# Mutating a nanobody against an AraC-like DNA-binding protein

The target is an AraC-like DNA-binding protein from Bacteroidota, possibly a single domain of it. The site of interest spans helices and loops that mix aromatic residues and methionines with charged and polar side chains.

Target sequence: MHIDDIKAVYAIKSRLQLNLNEPPNIALLAKEAHMSAPKLRKLFKQTFGKGVFEYYQSTRMQEAAQLLKEKRLTVSEAGYRLGFTNLSHFSRVFEQYMGMKPKKYQSQQ

Starting nanobody (VHH): EVQLVESGGGLVQAGESLRLSCAASGSLADANSVGWYRQPPGKQREGVAAIAVFDFLIYAESVKGRFAISKANAKNTVYLQMNSLRPEDTAVYYCKVGRGGGMYWGQGTQVTVSS

Here is the predicted structure of the unmutated complex.
């Protein structure tokens, strides 16, 4: 893996961590990194063990868990903060990624 | 689609230990979460322990300090080490895997803890 490629995929990871309420645009990220979308997907997964969208979603759910742990937000507010418009969808995704429904998770913190 | 098979359940005395295993038919390395649920007699299924994204560990308060979840990706297996078992831990234990497109359950293994 070329060192410029390594730097590019780390920069993309950092951008994903800063923009948790908007899904990544792979074509734009690849263009900014001066590589094709297929190459970006391959290198990102090779480097971080997850595809770009899966990394974004995993990070969103980790942030959701932190918001619920602090108990400053309701489950609804945490879901909306992270860009969900359907709370049933948020709950299902949270359970898929965190292994527990968000209300149950919050009650155990 | 992932198939999950639990094993290691049985009858034990209070204070003893058991180790549950869950063998997966597909890779666990790309799972979002893996975990254990249980259903006590006459009660609803409840979460026990999970390995969430980024290997974050979650335990129900009632089992903290007594149970330990782990996984072996090379064996596609999730474990639940259950120490200091109590009669209230009696339940059918289910393995669960969350990954893109769904959540998958095993068939369950019975754990019975006698006083």
């Amino acid at each position: 893996m070329h060192i410029d490629d390594i730097k590019a995929v780390y920069a993309i990871k950092s951008r994903l961590q800063l923009n948790l309420n908007e899904p990544p645009n792979i074509a734009l990220l690849a263009k900014e990194a001066h590589m094709s979308a297929p190459k970006l997907r391959k290198l990102f997964k090779q480097t971080f063990g997850k595809g770009v969208f899966e990394y974004y979603q995993s990070t969103r759910m980790q942030e959701a868990a932190q918001l619920l742990k602090e108990k400053r937000l309701t489950v609804s507010e945490a879901g909306y903060r992270l860009g969900f418009t359907n709370l049933s969808h948020f709950s299902r995704v949270f359970e898929q990624y965190m292994g527990m429904k968000p209300k149950k998770y919050q009650s155990q913190q | 689609e992932v198939q999950l098979v639990e094993s290691g359940g049985g009858l034990v005395q209070a204070g003893e230990s058991l180790r549950l295993s869950c063998a997966a038919s597909g890779s666990l390395a790309d799972a979002n979460s893996v975990g254990w649920y249980r259903q006590p007699p006459g009660k609803q299924r409840e979460g026990v322990a999970a390995i969430a994204v980024f290997d974050f560990l979650i335990y129900a308060e009632s089992v903290k300090g007594r149970f330990a979840i782990s996984k072996a990706n090379a064996k596609n297996t999730v474990y639940l080490q259950m120490n200091s078992l109590r009669p209230e831990d009696t339940a059918v234990y289910y393995c669960k895997v969350g990954r893109g497109g769904g959540m998958y359950w095993g068939q369950g293994t019975q754990v019975t803890v006698s006083s």

Nothing here has been measured at the bench: the structures and all changes in binding are computed. Numbering is sequential along each chain and follows no antibody scheme. Each step applies script-chosen mutations to the parent, the best design up to that point. The starting nanobody has no reliably modelled position on the target.

## Step 1: V53N and F56I

V53N and F56I, both in CDR2, come out behind in the prediction. One makes a small hydrophobic residue polar and the other removes a ring. Neither design docks reliably, so contacts cannot explain the difference.

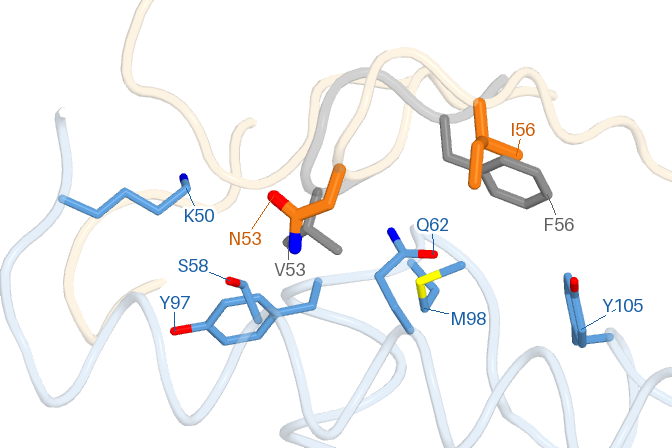
V53N and F56I near target S58, Q62, Y97 and M98, with old side chains in gray, new ones in orange and target residues in blue. Only one of the repeated predictions is pictured each time, with dashes for its possible hydrogen bonds; the text follows the consensus of the predictions, so the two can differ.

## Step 2: N32W

Computed binding goes down with N32W in CDR1. A bulky indole replaces a small amide, and the nanobody's placement remains uncertain.

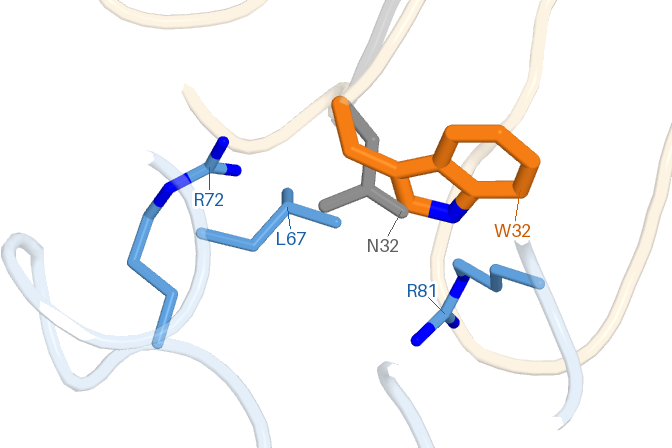
N32W with target L67, R72 and R81, the old binder superimposed on the new pose.

## Step 3: N32K and G101L

Together, N32K and G101L underperform in silico. A positive charge in CDR1 and a hydrophobic side chain in CDR3 still yield no defined complex, and the starting design remains the parent.

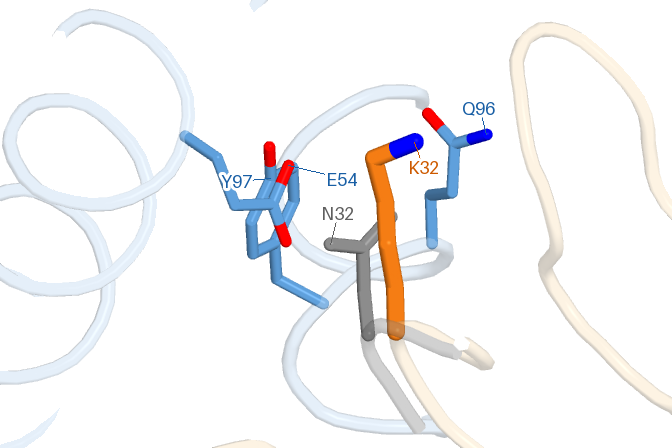
N32K with target E54, Q96 and Y97.

## Step 4: A50F

Predicted affinity rises sharply with A50F in CDR2. The nanobody now adopts a well-defined orientation, with F50 lying against target loop residues G99 and M100. Glycine leaves its backbone accessible and methionine offers a pliable nonpolar surface, so the ring plausibly covers a patch that alanine cannot reach. A50F is carried forward.

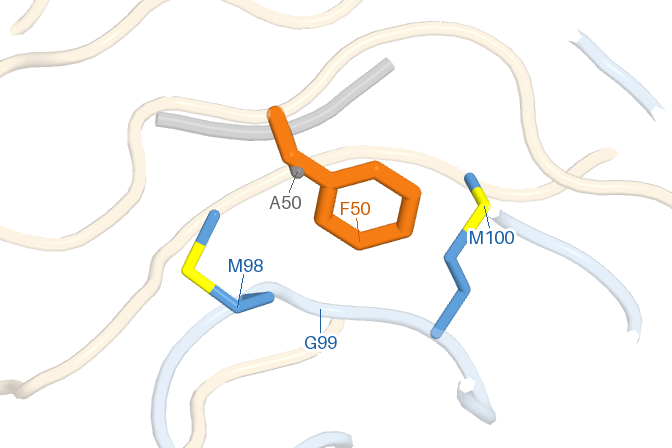
A50F with target M98, G99 and M100.

## Step 5: S33N and G101E

The pair S33N and G101E is predicted to be strongly deleterious. In the parent, CDR1 residue S33 hydrogen-bonds to the backbone of target Q96 and touches M98, while binder G101 only grazes Q96. The variant no longer docks reliably. Asparagine may be too long for the serine's niche, or glutamate may be repelled by target E95; the effects cannot be separated.

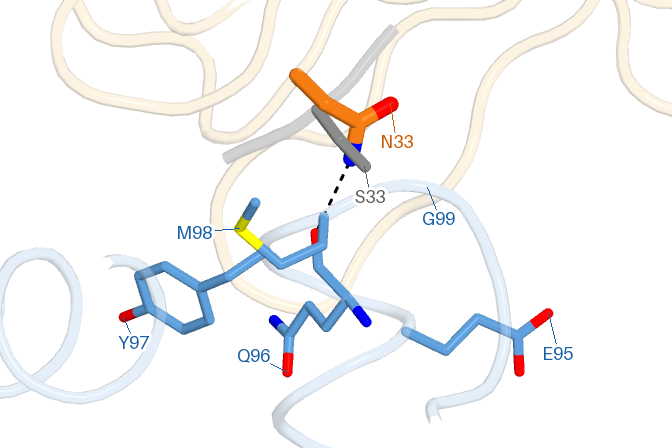
S33N with target E95, Q96 and M98.

## Step 6: A52Y and R99K

With A52Y in CDR2 and R99K in CDR3, computed binding goes down steeply. The parent's A52 sits against target M98 and its R99 makes marginal contact with target Q96, whereas the variant's placement is unresolved. Crowding by tyrosine is a plausible cause, although the charge-conserving lysine may contribute.

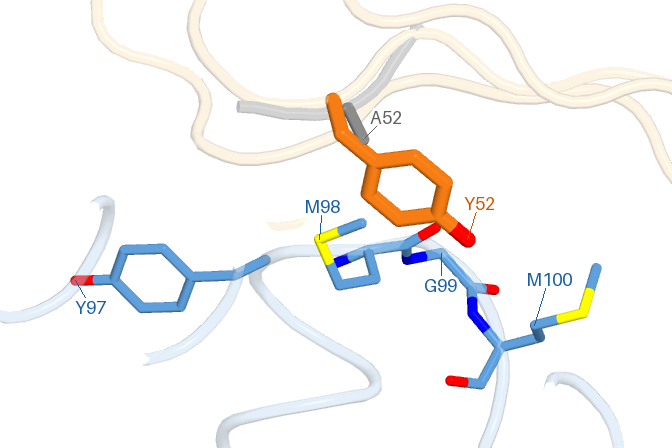
A52Y with target Y97, M98 and M100, the variant superimposed on the parent's pose.

## Step 7: S33R and F54Y

S33R with F54Y comes out far behind in the prediction. The parent's F54, in CDR2, nestles among target K50, Y55, S58, T59 and Q62, but the variant has no dependable binding mode. Arginine could disrupt the serine's bond to the target backbone, and the added tyrosine hydroxyl may lack room.

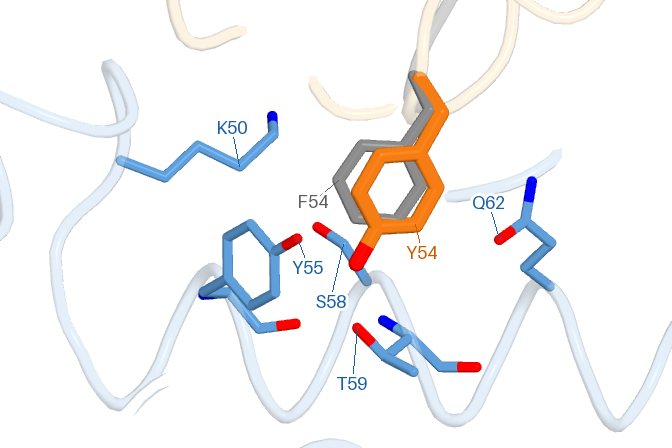
F54Y with target K50, Y55, S58, T59 and Q62, the variant superimposed on the parent's pose.

## Step 8: V53H and F54E

Predicted affinity falls sharply when V53H and F54E are combined. In the parent, V53 rests against target S58 and Y97 and shares a main-chain hydrogen bond with Y97. The variant cannot be placed with confidence, perhaps because burying histidine and glutamate in place of adjacent hydrophobic residues costs too much hydration.

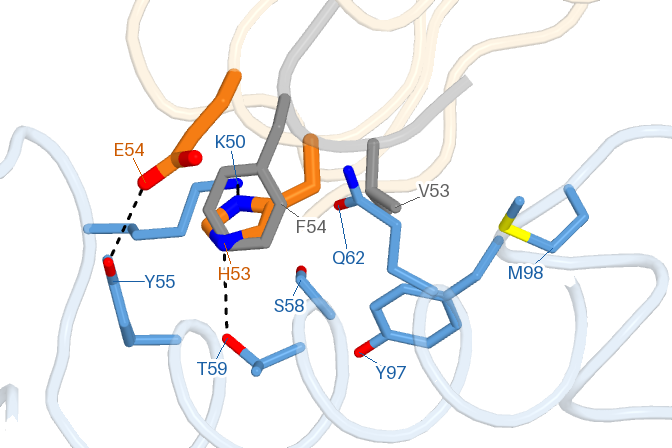
V53H and F54E with target K50, Y55, S58 and Y97.

## Step 9: A52P and I58D

A52P and I58D, both in CDR2, underperform by a wide margin in silico. Both original residues contact target M98, and I58 also meets target Y105; the variant's orientation is uncertain. Proline may distort the loop, while aspartate brings a charge to a largely nonpolar surface.

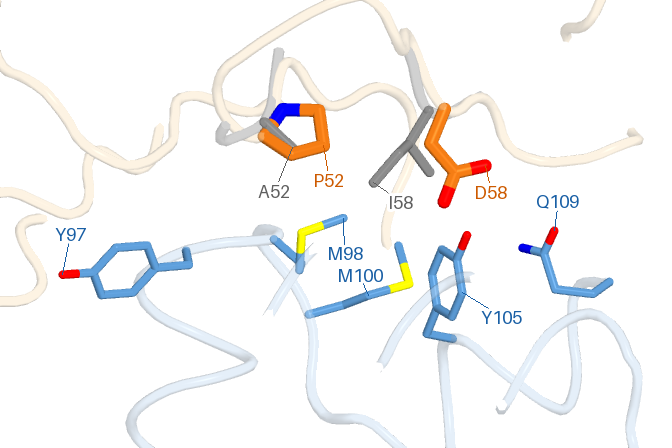
I58D and A52P with target M98, M100 and Y105, the variant superimposed on the parent's pose.

## Step 10: I58W and G101R

The combination of I58W and G101R is predicted to be neutral. Binder position 58 trades target M98 and Y105 for M100 and Q108, and R101, like the glycine, only skims target Q96. Binder N32 loses its hydrogen bonds to target E54 and Q96. The indole's new contacts may offset those losses. Neither mutation is kept.

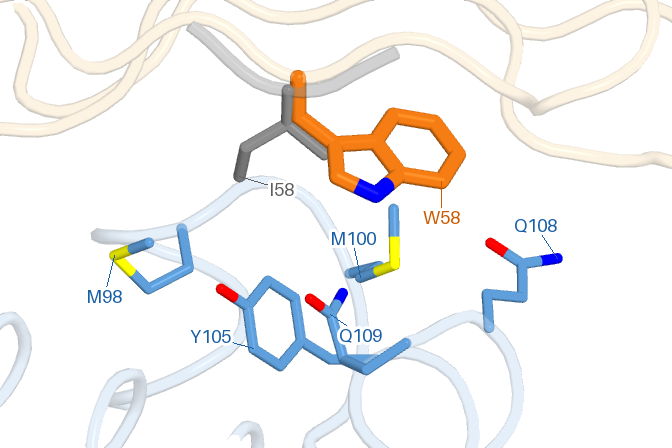
I58W with target M98, M100, Y105 and Q108.

## Step 11: Y59W

Y59W in CDR2 leaves computed binding essentially unchanged. Neither ring makes persistent contact with the target, which fits that result. The parent still carries only A50F.

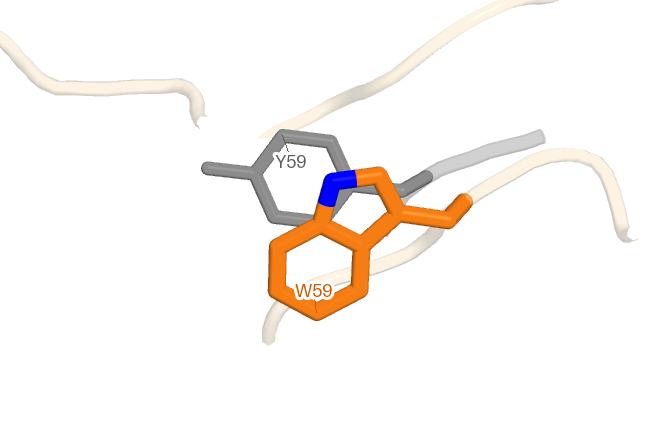
Y59W, with no target residue near enough to be drawn.

## Step 12: A52G

On its own, A52G is predicted to be strongly deleterious. It removes the methyl group that meets target M98, and the complex becomes poorly defined. Lost packing or a looser CDR2 backbone could be responsible in this parent.

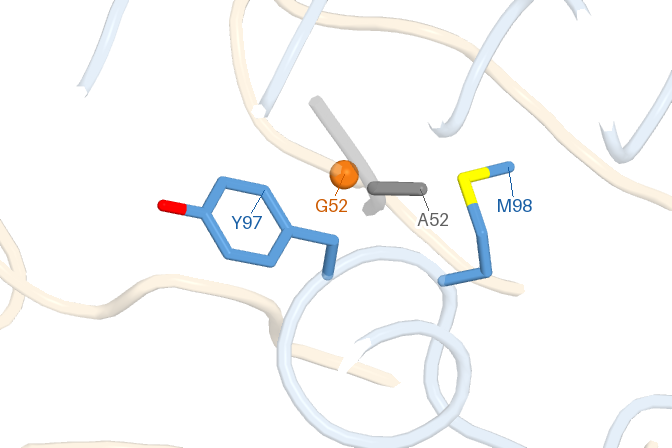
A52G with target Y97 and M98.

## Step 13: N32Q and Y59W

N32Q with Y59W comes out ahead in the prediction. Like the asparagine, Q32 hydrogen-bonds to target E54 and Q96 and leans on Y97, while binder W59 makes no lasting contact. Because Y59W alone is neutral, the gain probably depends on N32Q. The longer amide may reach the same partners with better geometry, though the unchanged contacts do not establish this. Both mutations are carried forward.

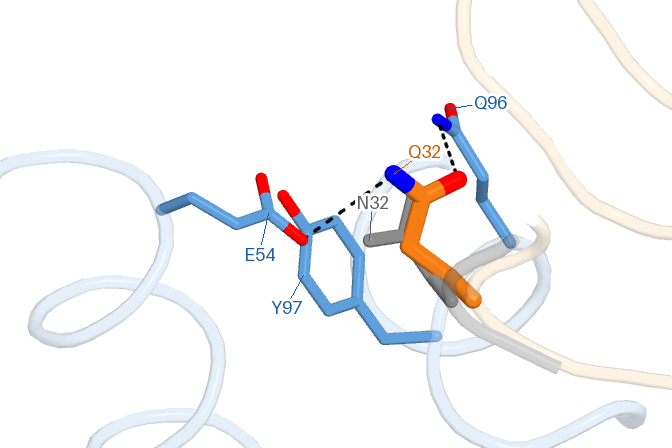
N32Q with target E54, Q96 and Y97.

## Step 14: A52G and M103F

A52G combined with M103F outperforms the parent in silico. In CDR3, F103 lies against target E95 and Q96, as the methionine does, while binder G52 leaves target M98 and just brushes Y97. Elsewhere, the backbone of binder A29 gains a hydrogen bond to target K50, and binder Q32 and Y37 settle against target Q96 and M100, respectively. Binder S33, F54 and K96 lose their respective packing against target M98, S58 and E95.

Given the result for A52G alone, M103F is the likelier source of the gain, perhaps because a rigid ring covers the helix surface better. However, the parent has changed since step 12, and M103F is not isolated. Both mutations are kept.

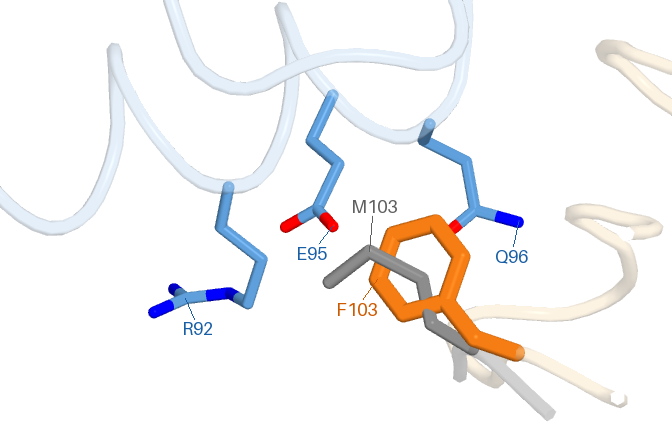
M103F with target R92, E95 and Q96.

## Step 15: F56I

F56I makes predicted affinity fall steeply. Isoleucine touches the same target residues as phenylalanine, Q62 and M98, but the interface shifts. Binder V53 gains a main-chain hydrogen bond with target Y97, and binder F54 gains contact with target S58 and T59. Meanwhile, binder A29 and R45 lose their backbone hydrogen bonds to target K50 and K104, and binder Y37 leaves target M100. The flat ring may support an overall orientation that a branched side chain cannot.

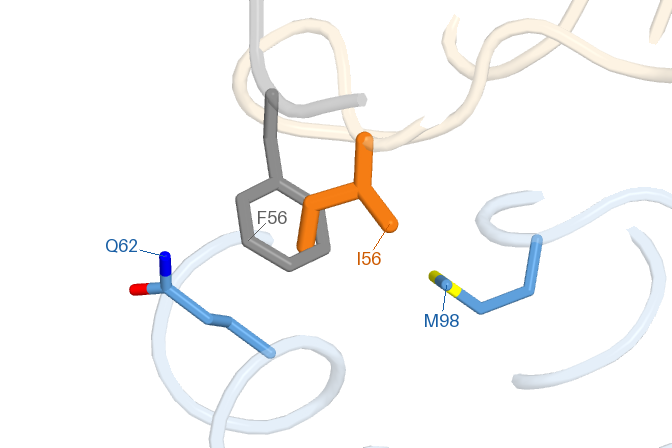
F56I with target Q62 and M98.

## Step 16: K96L and F103E

The CDR3 mutations K96L and F103E come out far behind in the prediction. The parent's K96 forms a salt bridge with target E95 and a hydrogen bond to the backbone of target G99; the variant has no settled position. Leucine can form neither bond, and glutamate would replace the F103 ring with a like charge beside target E95, so either could be costly.

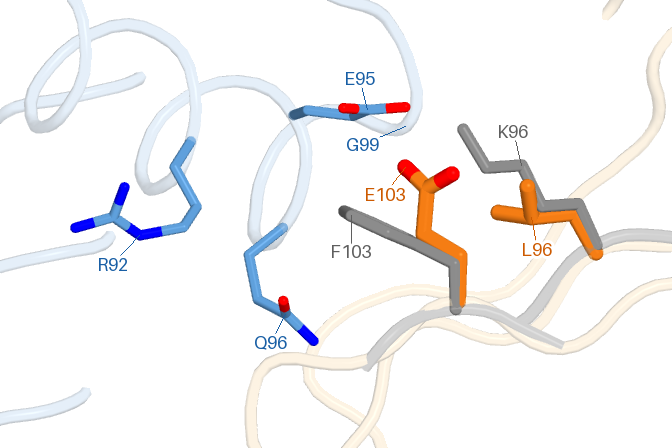
F103E and K96L with target E95, Q96 and G99, the variant superimposed on the parent's pose.

## Step 17: Q32F and G102S

Computed binding goes down sharply with Q32F and G102S. In the parent, Q32 hydrogen-bonds to target E54 and Q96, and the backbone of CDR3 residue G102 also bonds to Q96. The variant does not dock convincingly. Phenylalanine cannot replace the amide's bonds, and serine may disfavor a backbone shape open to glycine. The parent is retained.

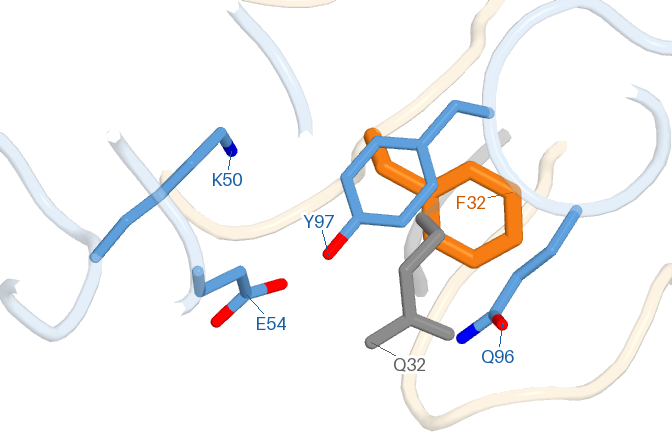
Q32F with target K50, E54, Q96 and Y97.

## The resulting design

The best design is that of step 14, carrying N32Q, A50F, A52G, Y59W and M103F. It far outperforms the starting nanobody in silico and has a confidently modelled interface.

Final sequence: EVQLVESGGGLVQAGESLRLSCAASGSLADAQSVGWYRQPPGKQREGVAFIGVFDFLIWAESVKGRFAISKANAKNTVYLQMNSLRPEDTAVYYCKVGRGGGFYWGQGTQVTVSS

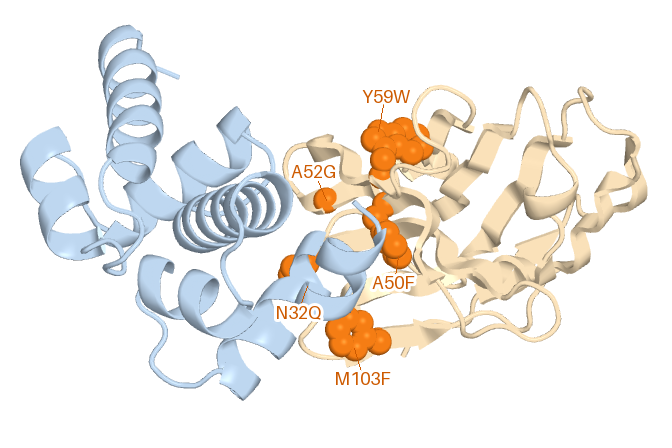
The whole final complex, with the target in pale blue, the binder in pale orange and side chains that differ from the start as orange spheres.

## What the predictions favor

The predictions favor a hydrophobic, aromatic CDR2. The clearest evidence is for F50 over target G99 and M100, and F56 against target Q62 and M98, each supported by a single mutation. Binder V53 and F54 extend this surface toward target Y97, F48 and Y55, while binder I58 covers target M98 and Y105.

Around that core, the modelled interface favors matched polar groups: an amide at binder position 32 for target E54 and Q96, a small hydroxyl at 33 for the Q96 backbone, and a positive charge at binder position 96 for target E95. In CDR3, the G102 backbone and the F103 ring also engage target Q96. These preferences are less certain because they rest mostly on paired mutations.

The predictions argue against an aromatic residue at binder position 32 and isoleucine at 56. Paired mutations also caution against acidic residues at 54, 58 or 103, larger residues at 33, and tyrosine or proline at 52. Position 52 appears best kept small, with glycine tolerated only in some backgrounds, whereas position 59 accepts either tyrosine or tryptophan.